User: An aspartate just after two consecutive prolines marks this site on Protein MK0488, from Methanopyrus kandleri.

The target: MGEKLTLEEGEFLVRLARKAIVHYLESGKKIEEKPPTQRLAEKRGVFVTLKKYPDDELRGCIGFPEPIKPLVEATVEAAISAATGDPRFPPMRDPSEMEEIKIEVSVLTPPKKLEVDNPKEYVEKIEIGRHGIIVRRGARSGLLLPQVPVEEGWDEIEFLSHACLKAGLPPDWWCSPDCEIYVFEAQVFEEEEPEGPVRERDLAEEQ

The starting minibinder: MIRRHRIGRFLIIEFSDGDVALAFAFYEKGDRRELQAFDLKKGKSFEPSEVKGLDDDELEELARFLYDLYKDDPDAFKEYLREHLR

In silico complex, binder last:
């Protein structure tokens, strides 16, 4: 059961992500933290997003969508990977680079497969500002977080089509009877500025 | 065999024979115009390329040219797509 985190729990994860990156860059070791609440010890999917301040330019985004690892551990690993292991960007080397970075942590509910009789039902069942989606075909998958279509101004068809593209599939793949689509939701906690106050985003209101 | 259809902001043109099947997805939003190709039998995609503002029939002609190029010389096909990123 993916219980909702409090703002205090979300803030803990955001602060932990920053601490994990700086500690790793200084020592080469992963930080170990004891979860302060039961919810933070639960296995949950998580993504850590690094954005340059103030322009919000993407600097790294790595995560583990499956709930296979305690949330605290997953957050540490995702944070380090976002800073040093996102192939789209040079690995971060100097801890001082984090002074110009805002951190966003997305905590996912367990993905659920959408069961449909025909592909048009996906358009009806997916909600912009609420759902993230995973498109899957065998070993191929493409995941888009629920904030992505809000930020891009996409409707449901665009959201589905771009998730297919991310999986390396044609944009109409979701119309195929072999398509597997999973939905999830996320609580998104972000720093308002580097090392600043942490807030929870309201994606429905941001539309 | 040729199939052409639209879904959302994508125009999709598919070419297939017994050995090679490609899909060409043309995306347009505002001034952004992109092409991405997919090898349907090998199950792989190519990097997106920028494309000129063309009508649907002209895009089909471009896709046909690219399909024939891929069948003749896959390395030349990849090089051609790379030029559209400029």
């Amino acid at each position: 059961m993916g219980e909702k985190l409090t703002l205090e729990e979300g803030e803990f994860l955001v602060r932990l992500a920053r601490k994990a990156i700086v500690h790793y860059l200084e020592s080469g070791k992963k930080i170990e933290e004891k979860p302060p609440t039961q919810r933070l010890a639960e296995k949950r999917g998580v993504f850590v997003t690094l954005k340059k301040y103030p322009d919000d330019e993407l600097r790294g985004c790595i995560g583990f969508p499956e709930p296979i690892k305690p949330l605290v551990e997953a957050t540490v690993e995702a944070a380090i990977s976002a800073a040093t292991g996102d192939p789209r960007f040079p690995p971060m080397r100097d801890p001082s680079e984090m002074e110009e970075i805002k951190i966003e942590v997305s905590v996912l509910t367990p993905p659920k497969k959408l069961e449909v009789d025909n592909p048009k039902e996906y358009v009806e069942k997916i909600e912009i500002g609420r759902h993230g989606i995973i498109v899957r075909r065998g070993a191929r998958s493409g995941l888009l977080l629920p904030q992505v279509p809000v930020e891009e101004g996409w409707d449901e068809i665009e959201f589905l089509s771009h998730a297919c593209l991310k999986a390396g599939l044609p944009p109409d793949w979701w119309c195929s009877p072999d398509c597997e689509i999973y939905v999830f939701e996320a609580q998104v906690f972000e720093e308002e500025e580097p090392e600043g106050p942490v807030r929870e985003r309201d994606l429905a209101e941001e539309q | 065999m040729i199939r052409r259809h639209r879904i959302g902001r994508f125009l999709i043109i598919e070419f297939s024979d017994g050995d090679v099947a490609l899909a060409f997805a043309f995306y347009e939003k505002g001034d952004r115009r992109e092409l991405q190709a997919f090898d349907l039998k090998k199950g792989k995609s190519f990097e997106p390329s920028e494309v000129k503002g063309l009508d649907d029939d002209e895009l089909e002609e471009l896709a046909r040219f690219l399909y024939d190029l891929y069948k003749d010389d896959p390395d030349a096909f990849k090089e051609y797509l790379r030029e559209h990123l400029r």

What are its variants judged on?

Reply: Both the complexes and the binding outcomes are computed, not measured. Residues numbered above 100 belong to the target; all others named here are the binder's.

User: Binder His5 hydrogen-bonds to target Asp172, while Gly18 and Glu50 make no lasting contact. Would p.His5Tyr with p.Gly18Asp and p.Glu50Ile make a stronger or weaker candidate?

Reply: Far weaker, the prediction suggests. Tyr5 keeps the hydrogen bond and rests against Asp172, while Ser45 leaves target Gly168. That hardly explains the drop. The start remains the working design.

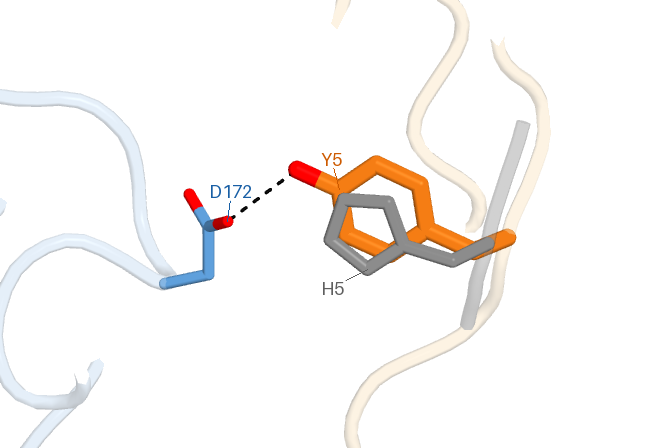
The p.His5Tyr substitution beside Asp172, with the old side chain gray, the new one orange and target residues blue. Each close-up shows one of several predicted models, with close polar atoms joined by dashes; the text goes by what most predictions agree on, which may be fewer bonds.

User: Phe10 nestles among target Ser161, His162, Leu165 and Pro171, and Gly43's backbone bonds to Arg140. Your verdict on p.Phe10Thr and p.Gly43Arg with p.His5Tyr: tighter, looser or the same?

Reply: Much looser, as modelled. No reliable pose emerges. Losing the phenyl ring plausibly empties a central contact, though the three substitutions cannot be separated.

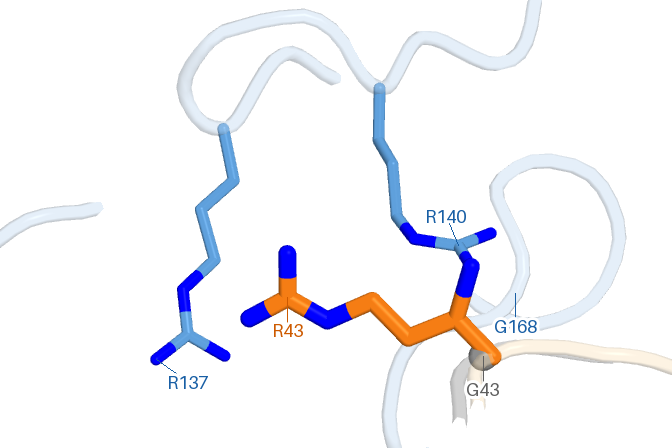
The p.Gly43Arg substitution near target Arg137, Arg140 and Gly168, with the old binder overlaid on the new pose.

User: Gln36 grazes target Leu165, and Phe38 covers Leu165 and the loop from Gly168 to Pro171. Would p.Gln36Tyr with p.Phe38His bind more weakly or more strongly?

Reply: Slightly more strongly, by prediction, and both carry forward. Tyr36 lies against Leu165, while His38 touches Leu169 and Pro170 and hydrogen-bonds to Leu169's backbone. The pair may preserve nonpolar cover while adding a polar anchor.

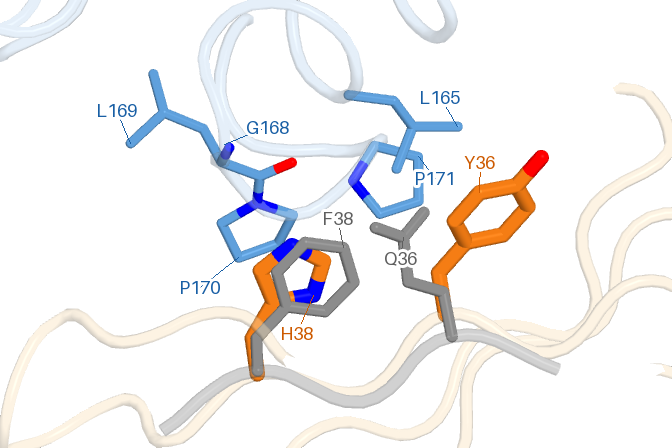
The p.Phe38His and p.Gln36Tyr substitutions beside target Leu165 and Gly168 through Pro171.

User: Ile7 touches target Asp172 and Trp174, Tyr27 bonds to Glu158 and touches His162, and Leu22 has no regular partner. Is the candidate with p.Ile7Leu, p.Leu22Val and p.Tyr27Phe stronger or weaker?

Reply: Stronger, it seems from the model, and all three join the working design. Leu7 additionally reaches Ile157, Phe27 leans on Glu158 and His162, and binder Arg9 gains hydrogen bonds with Gly153 and Glu158. A closer fit along the target helix may be responsible.

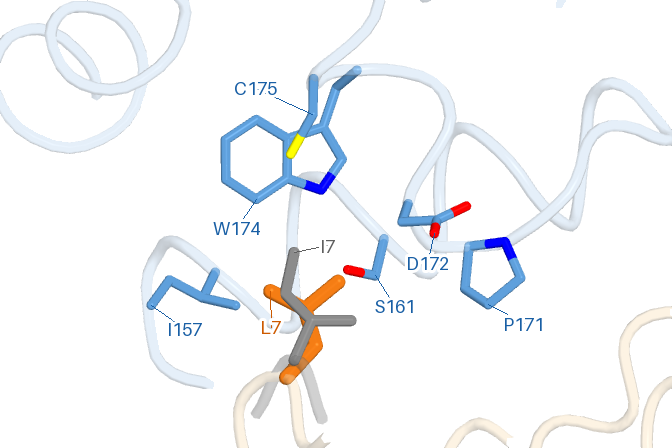
The p.Ile7Leu substitution near target Ile157, Asp172 and Trp174.

User: Phe10 still sits among Ser161, His162, Leu165 and Pro171. Is p.Phe10Tyr alone tighter, looser or the same?

Reply: Far looser in the prediction, with no dependable pose. Only a hydroxyl is added, so this pocket probably lacks room or a partner for it.

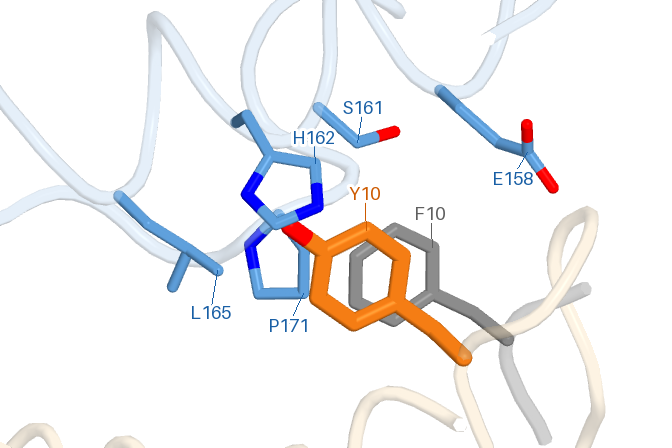
The p.Phe10Tyr substitution among target Glu158, Ser161, His162, Leu165 and Pro171.

User: Leu7 contacts Ile157, Asp172 and Trp174, and Tyr36 covers Leu165. Would p.Leu7Ile with p.Tyr36Asp bind more weakly than the working design, or more strongly?

Reply: Much more weakly is the expectation. The pose shifts: Ile7 meets Ser161 and Pro171, Asp36 meets His162, and Phe10 trades Ser161 and Leu165 for Trp154 and Glu158. A short, charged aspartate probably makes a poor cover for leucine, though its effect is not isolated.

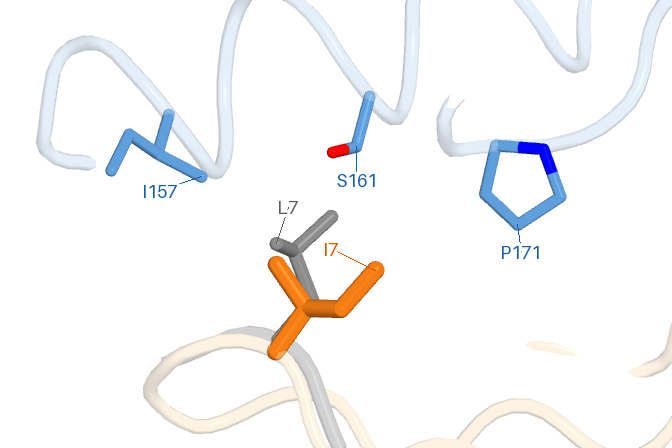
The p.Leu7Ile substitution near target Ile157, Ser161 and Pro171, with the old binder overlaid on the new pose.

User: Leu7 has those same partners, and Phe27 rests on Glu158 and His162. Would p.Leu7Ile with p.Phe27Tyr be a stronger or weaker candidate?

Reply: Slightly weaker, the model suggests. Ile7 loses Ile157, Tyr27 bonds to target Trp154, and Arg9 loses its hydrogen bonds with Gly153 and Glu158. The losses may outweigh the new bond.

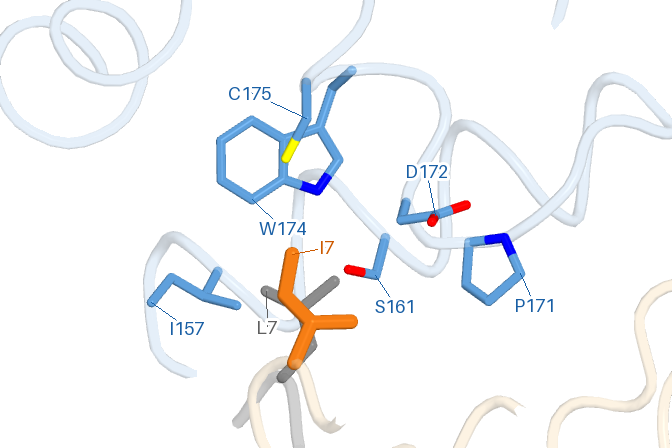
The p.Leu7Ile substitution beside target Ile157, Asp172 and Trp174.

User: Ala23, on the binder's third strand, makes no consistent target contact. Your verdict on p.Ala23Gln: tighter, looser or the same?

Reply: Tighter, as computed, and it enters the working design. Gln23 hydrogen-bonds to Asp172, although binder Ile12 slips off Pro171. The longer side chain likely carries its amide to a carboxylate that alanine cannot engage.

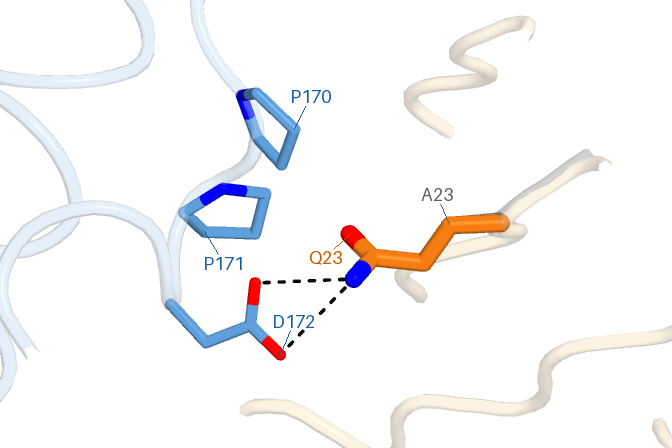
The p.Ala23Gln substitution beside target Pro170, Pro171 and Asp172.

User: Pro48 lies in a binder loop with no stable target partner. Would p.Pro48Ala bind more weakly or more strongly?

Reply: Probably neither; the predictions are roughly equal, so proline stays. Ala48 is likewise unengaged, and a His5 hydrogen bond to Asp172 appears without evident benefit.

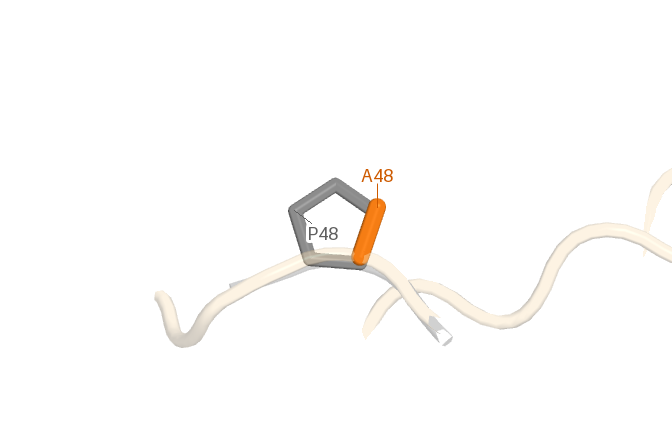
The p.Pro48Ala substitution, with no target residue near enough to draw.

User: In the working design His5 only brushes Asp172, and Lys78, on a binder helix, is off the interface. Is p.His5Tyr with p.Lys78Glu stronger or weaker?

Reply: Neither; it seems equivalent in the model and is not kept. Tyr5 bonds to Asp172 and binder Arg3 forms a salt bridge there, but Leu7 loses Trp174. These changes may cancel.

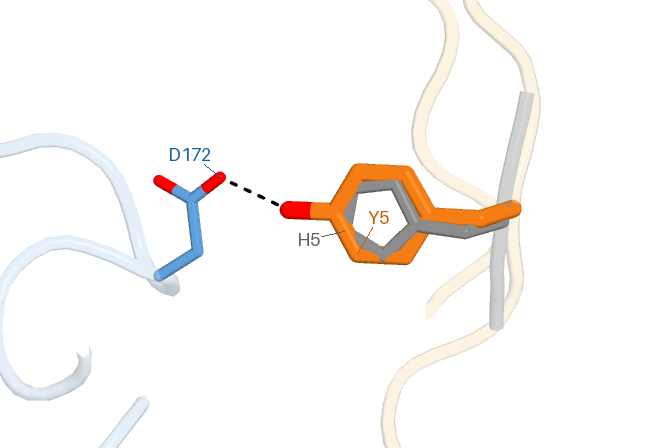
The p.His5Tyr substitution beside target Asp172.

User: His38 bonds to Leu169's backbone and touches Pro170, while Arg33 holds nothing on the target. Is p.Arg33Tyr with p.His38Asn tighter, looser or the same?

Reply: Looser, by prediction. Asn38 retains only Pro170, though Ser45 gains a bond to Gly168's backbone. Asparagine may be too short to reproduce histidine's hold on Leu169.

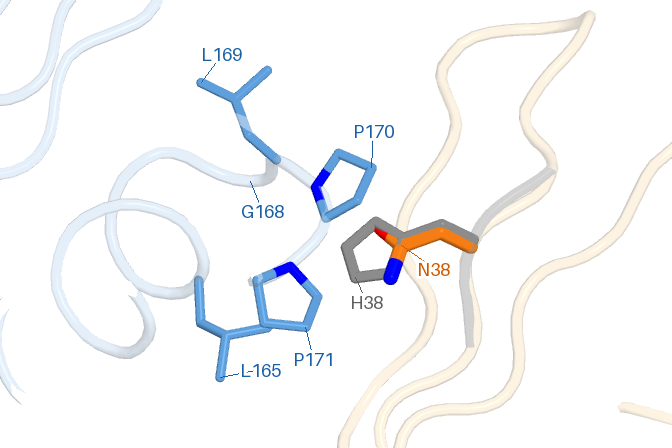
The p.His38Asn substitution near target Leu165 and Gly168 through Pro171.

User: Gln23 bonds to Asp172, while Val22 and His84 lack regular target contacts. Would p.Val22Leu, p.Gln23Asn and p.His84Tyr together weaken binding or strengthen it?

Reply: They are expected to weaken it. Asn23 still bonds to Asp172 and touches Pro170, Arg3 and His5 also engage Asp172, and Leu7 swaps Trp174 for Cys175. The contacts offer no clear explanation.

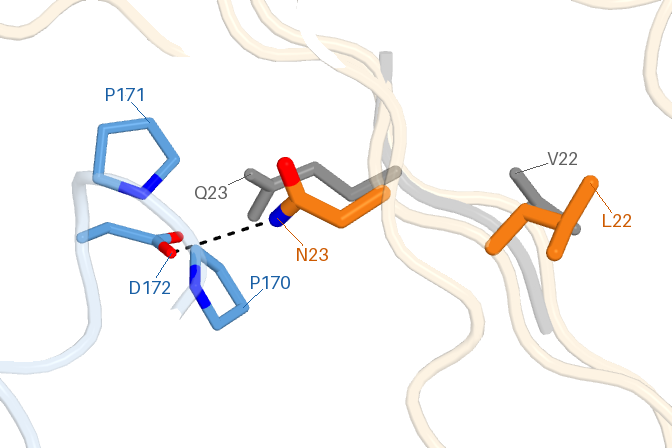
The p.Gln23Asn and p.Val22Leu substitutions with target Pro170, Pro171 and Asp172.

User: His5 skims Asp172, Ser45 skims Gly168, and Leu7 meets Ile157, Asp172 and Trp174. Do p.His5Lys, p.Leu7Tyr and p.Ser45Thr make a stronger or weaker candidate?

Reply: Far weaker, it appears from the prediction. Yet Lys5 forms a salt bridge with Asp172, Tyr7 adds Cys175 to leucine's partners, and Thr45 settles against Gly168. The contacts do not account for this; crowding by tyrosine is one possibility.

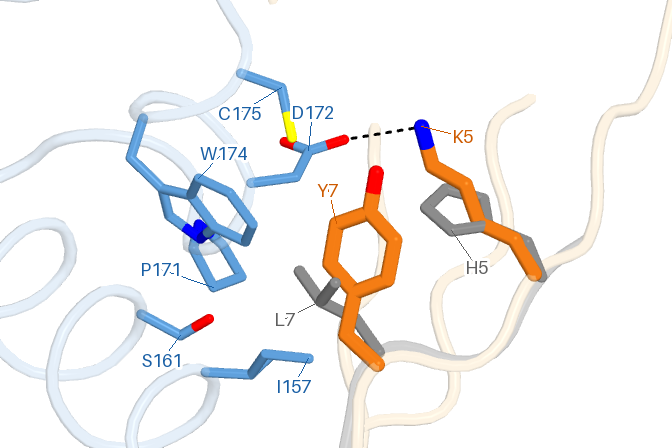
The p.Leu7Tyr and p.His5Lys substitutions near target Ile157, Asp172, Trp174 and Cys175.

User: His5 still only grazes Asp172, and Phe15 and Lys41 have no settled target partners. Your verdict on p.His5Arg, p.Phe15Ile and p.Lys41Arg: tighter, looser or the same?

Reply: About the same, as modelled, so none is adopted. Arg5 pairs with Asp172's charge, but Leu7 loses Trp174, Ile12 loses Asp172 and Leu40 loses Pro170. Lost packing may offset the salt bridge.

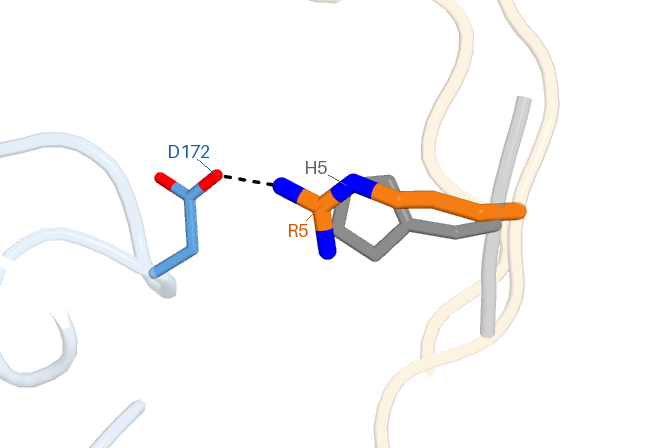
The p.His5Arg substitution beside target Asp172.

User: His38 holds Leu169 and Pro170, Leu7 has its usual partners, and Glu50 has none. Would p.Leu7Ile, p.His38Phe and p.Glu50Ser bind more weakly or more strongly?

Reply: Slightly more weakly, going by the prediction. Ile7 keeps leucine's partners, and Phe38 spreads over Leu165 and the loop but cannot make the backbone bond. Arg9 also loses Gly153, and Leu40 loses Pro170. Broader cover may not repay those losses.

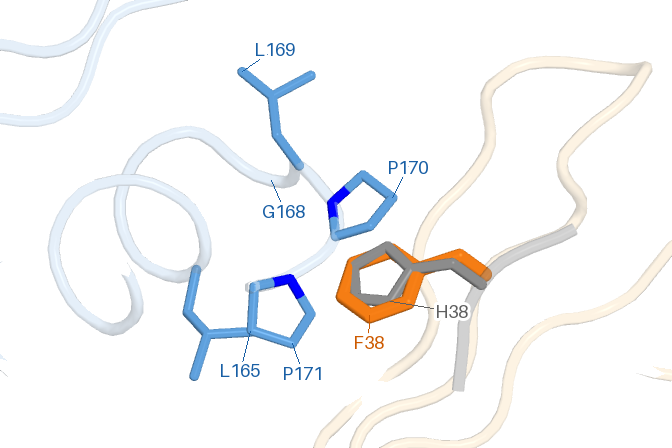
The p.His38Phe substitution beside target Leu165 and Gly168 through Pro171.

User: Ser45 scarcely reaches Gly168. Is p.Ser45Tyr a stronger or weaker candidate?

Reply: Neither; it is computed to be about equivalent, and serine stays. Tyr45 lies against Arg140 and Gly168, perhaps too peripherally to matter.

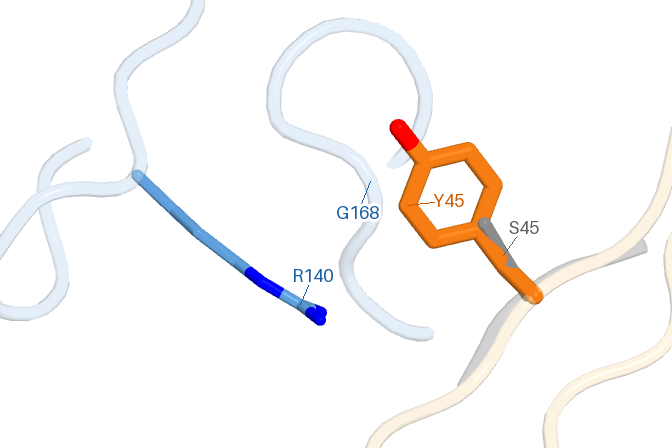
The p.Ser45Tyr substitution beside target Arg140 and Gly168.

User: Which design comes out best overall?

Reply: The one carrying p.Ile7Leu, p.Leu22Val, p.Ala23Gln, p.Tyr27Phe, p.Gln36Tyr and p.Phe38His. It is predicted to bind far better than the start, with a confidently modelled interface.

Its sequence: MIRRHRLGRFLIIEFSDGDVAVQFAFFEKGDRRELYAHDLKKGKSFEPSEVKGLDDDELEELARFLYDLYKDDPDAFKEYLREHLR

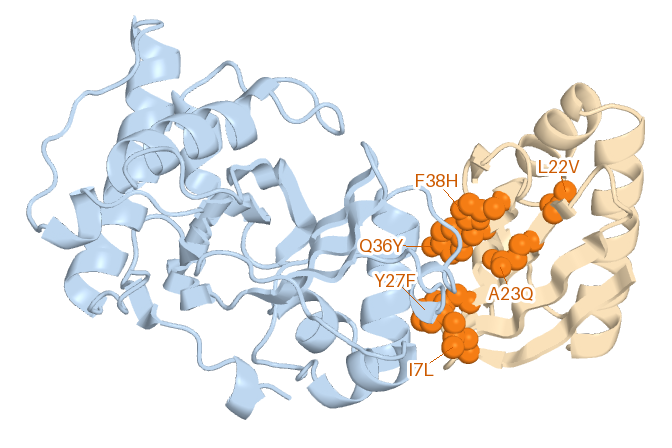
The whole final complex, with the target pale blue, the binder pale orange and side chains that differ from the start as orange spheres.

User: What does this target want from a binder?

Reply: The predictions favor strands that lay nonpolar side chains against the target helix and offer hydrogen bonds to the neighboring proline loop. Phe10 sits centrally among Ser161, His162, Leu165 and Pro171. Around it they favor Leu7 against Ile157 and Trp174, Phe27 against Glu158 and His162, Tyr36 over Leu165, and His38 bonding to Leu169's backbone, although each of those four is judged only in combination. Gln23, bonding to Asp172, is the one gain shown alone. Arg9 pairs with Glu158, Ala25 and Leu40 cover the prolines, and Gly43's backbone holds Arg140.

They most clearly disfavor a hydroxyl on the ring at position 10. Combinations containing Thr10, Tyr7, Ile7, Asp36, Asn38 or Asn23 also fare worse. Candidates with a positive charge at position 5 or more bulk at position 45 show no predicted gain, despite their added contacts.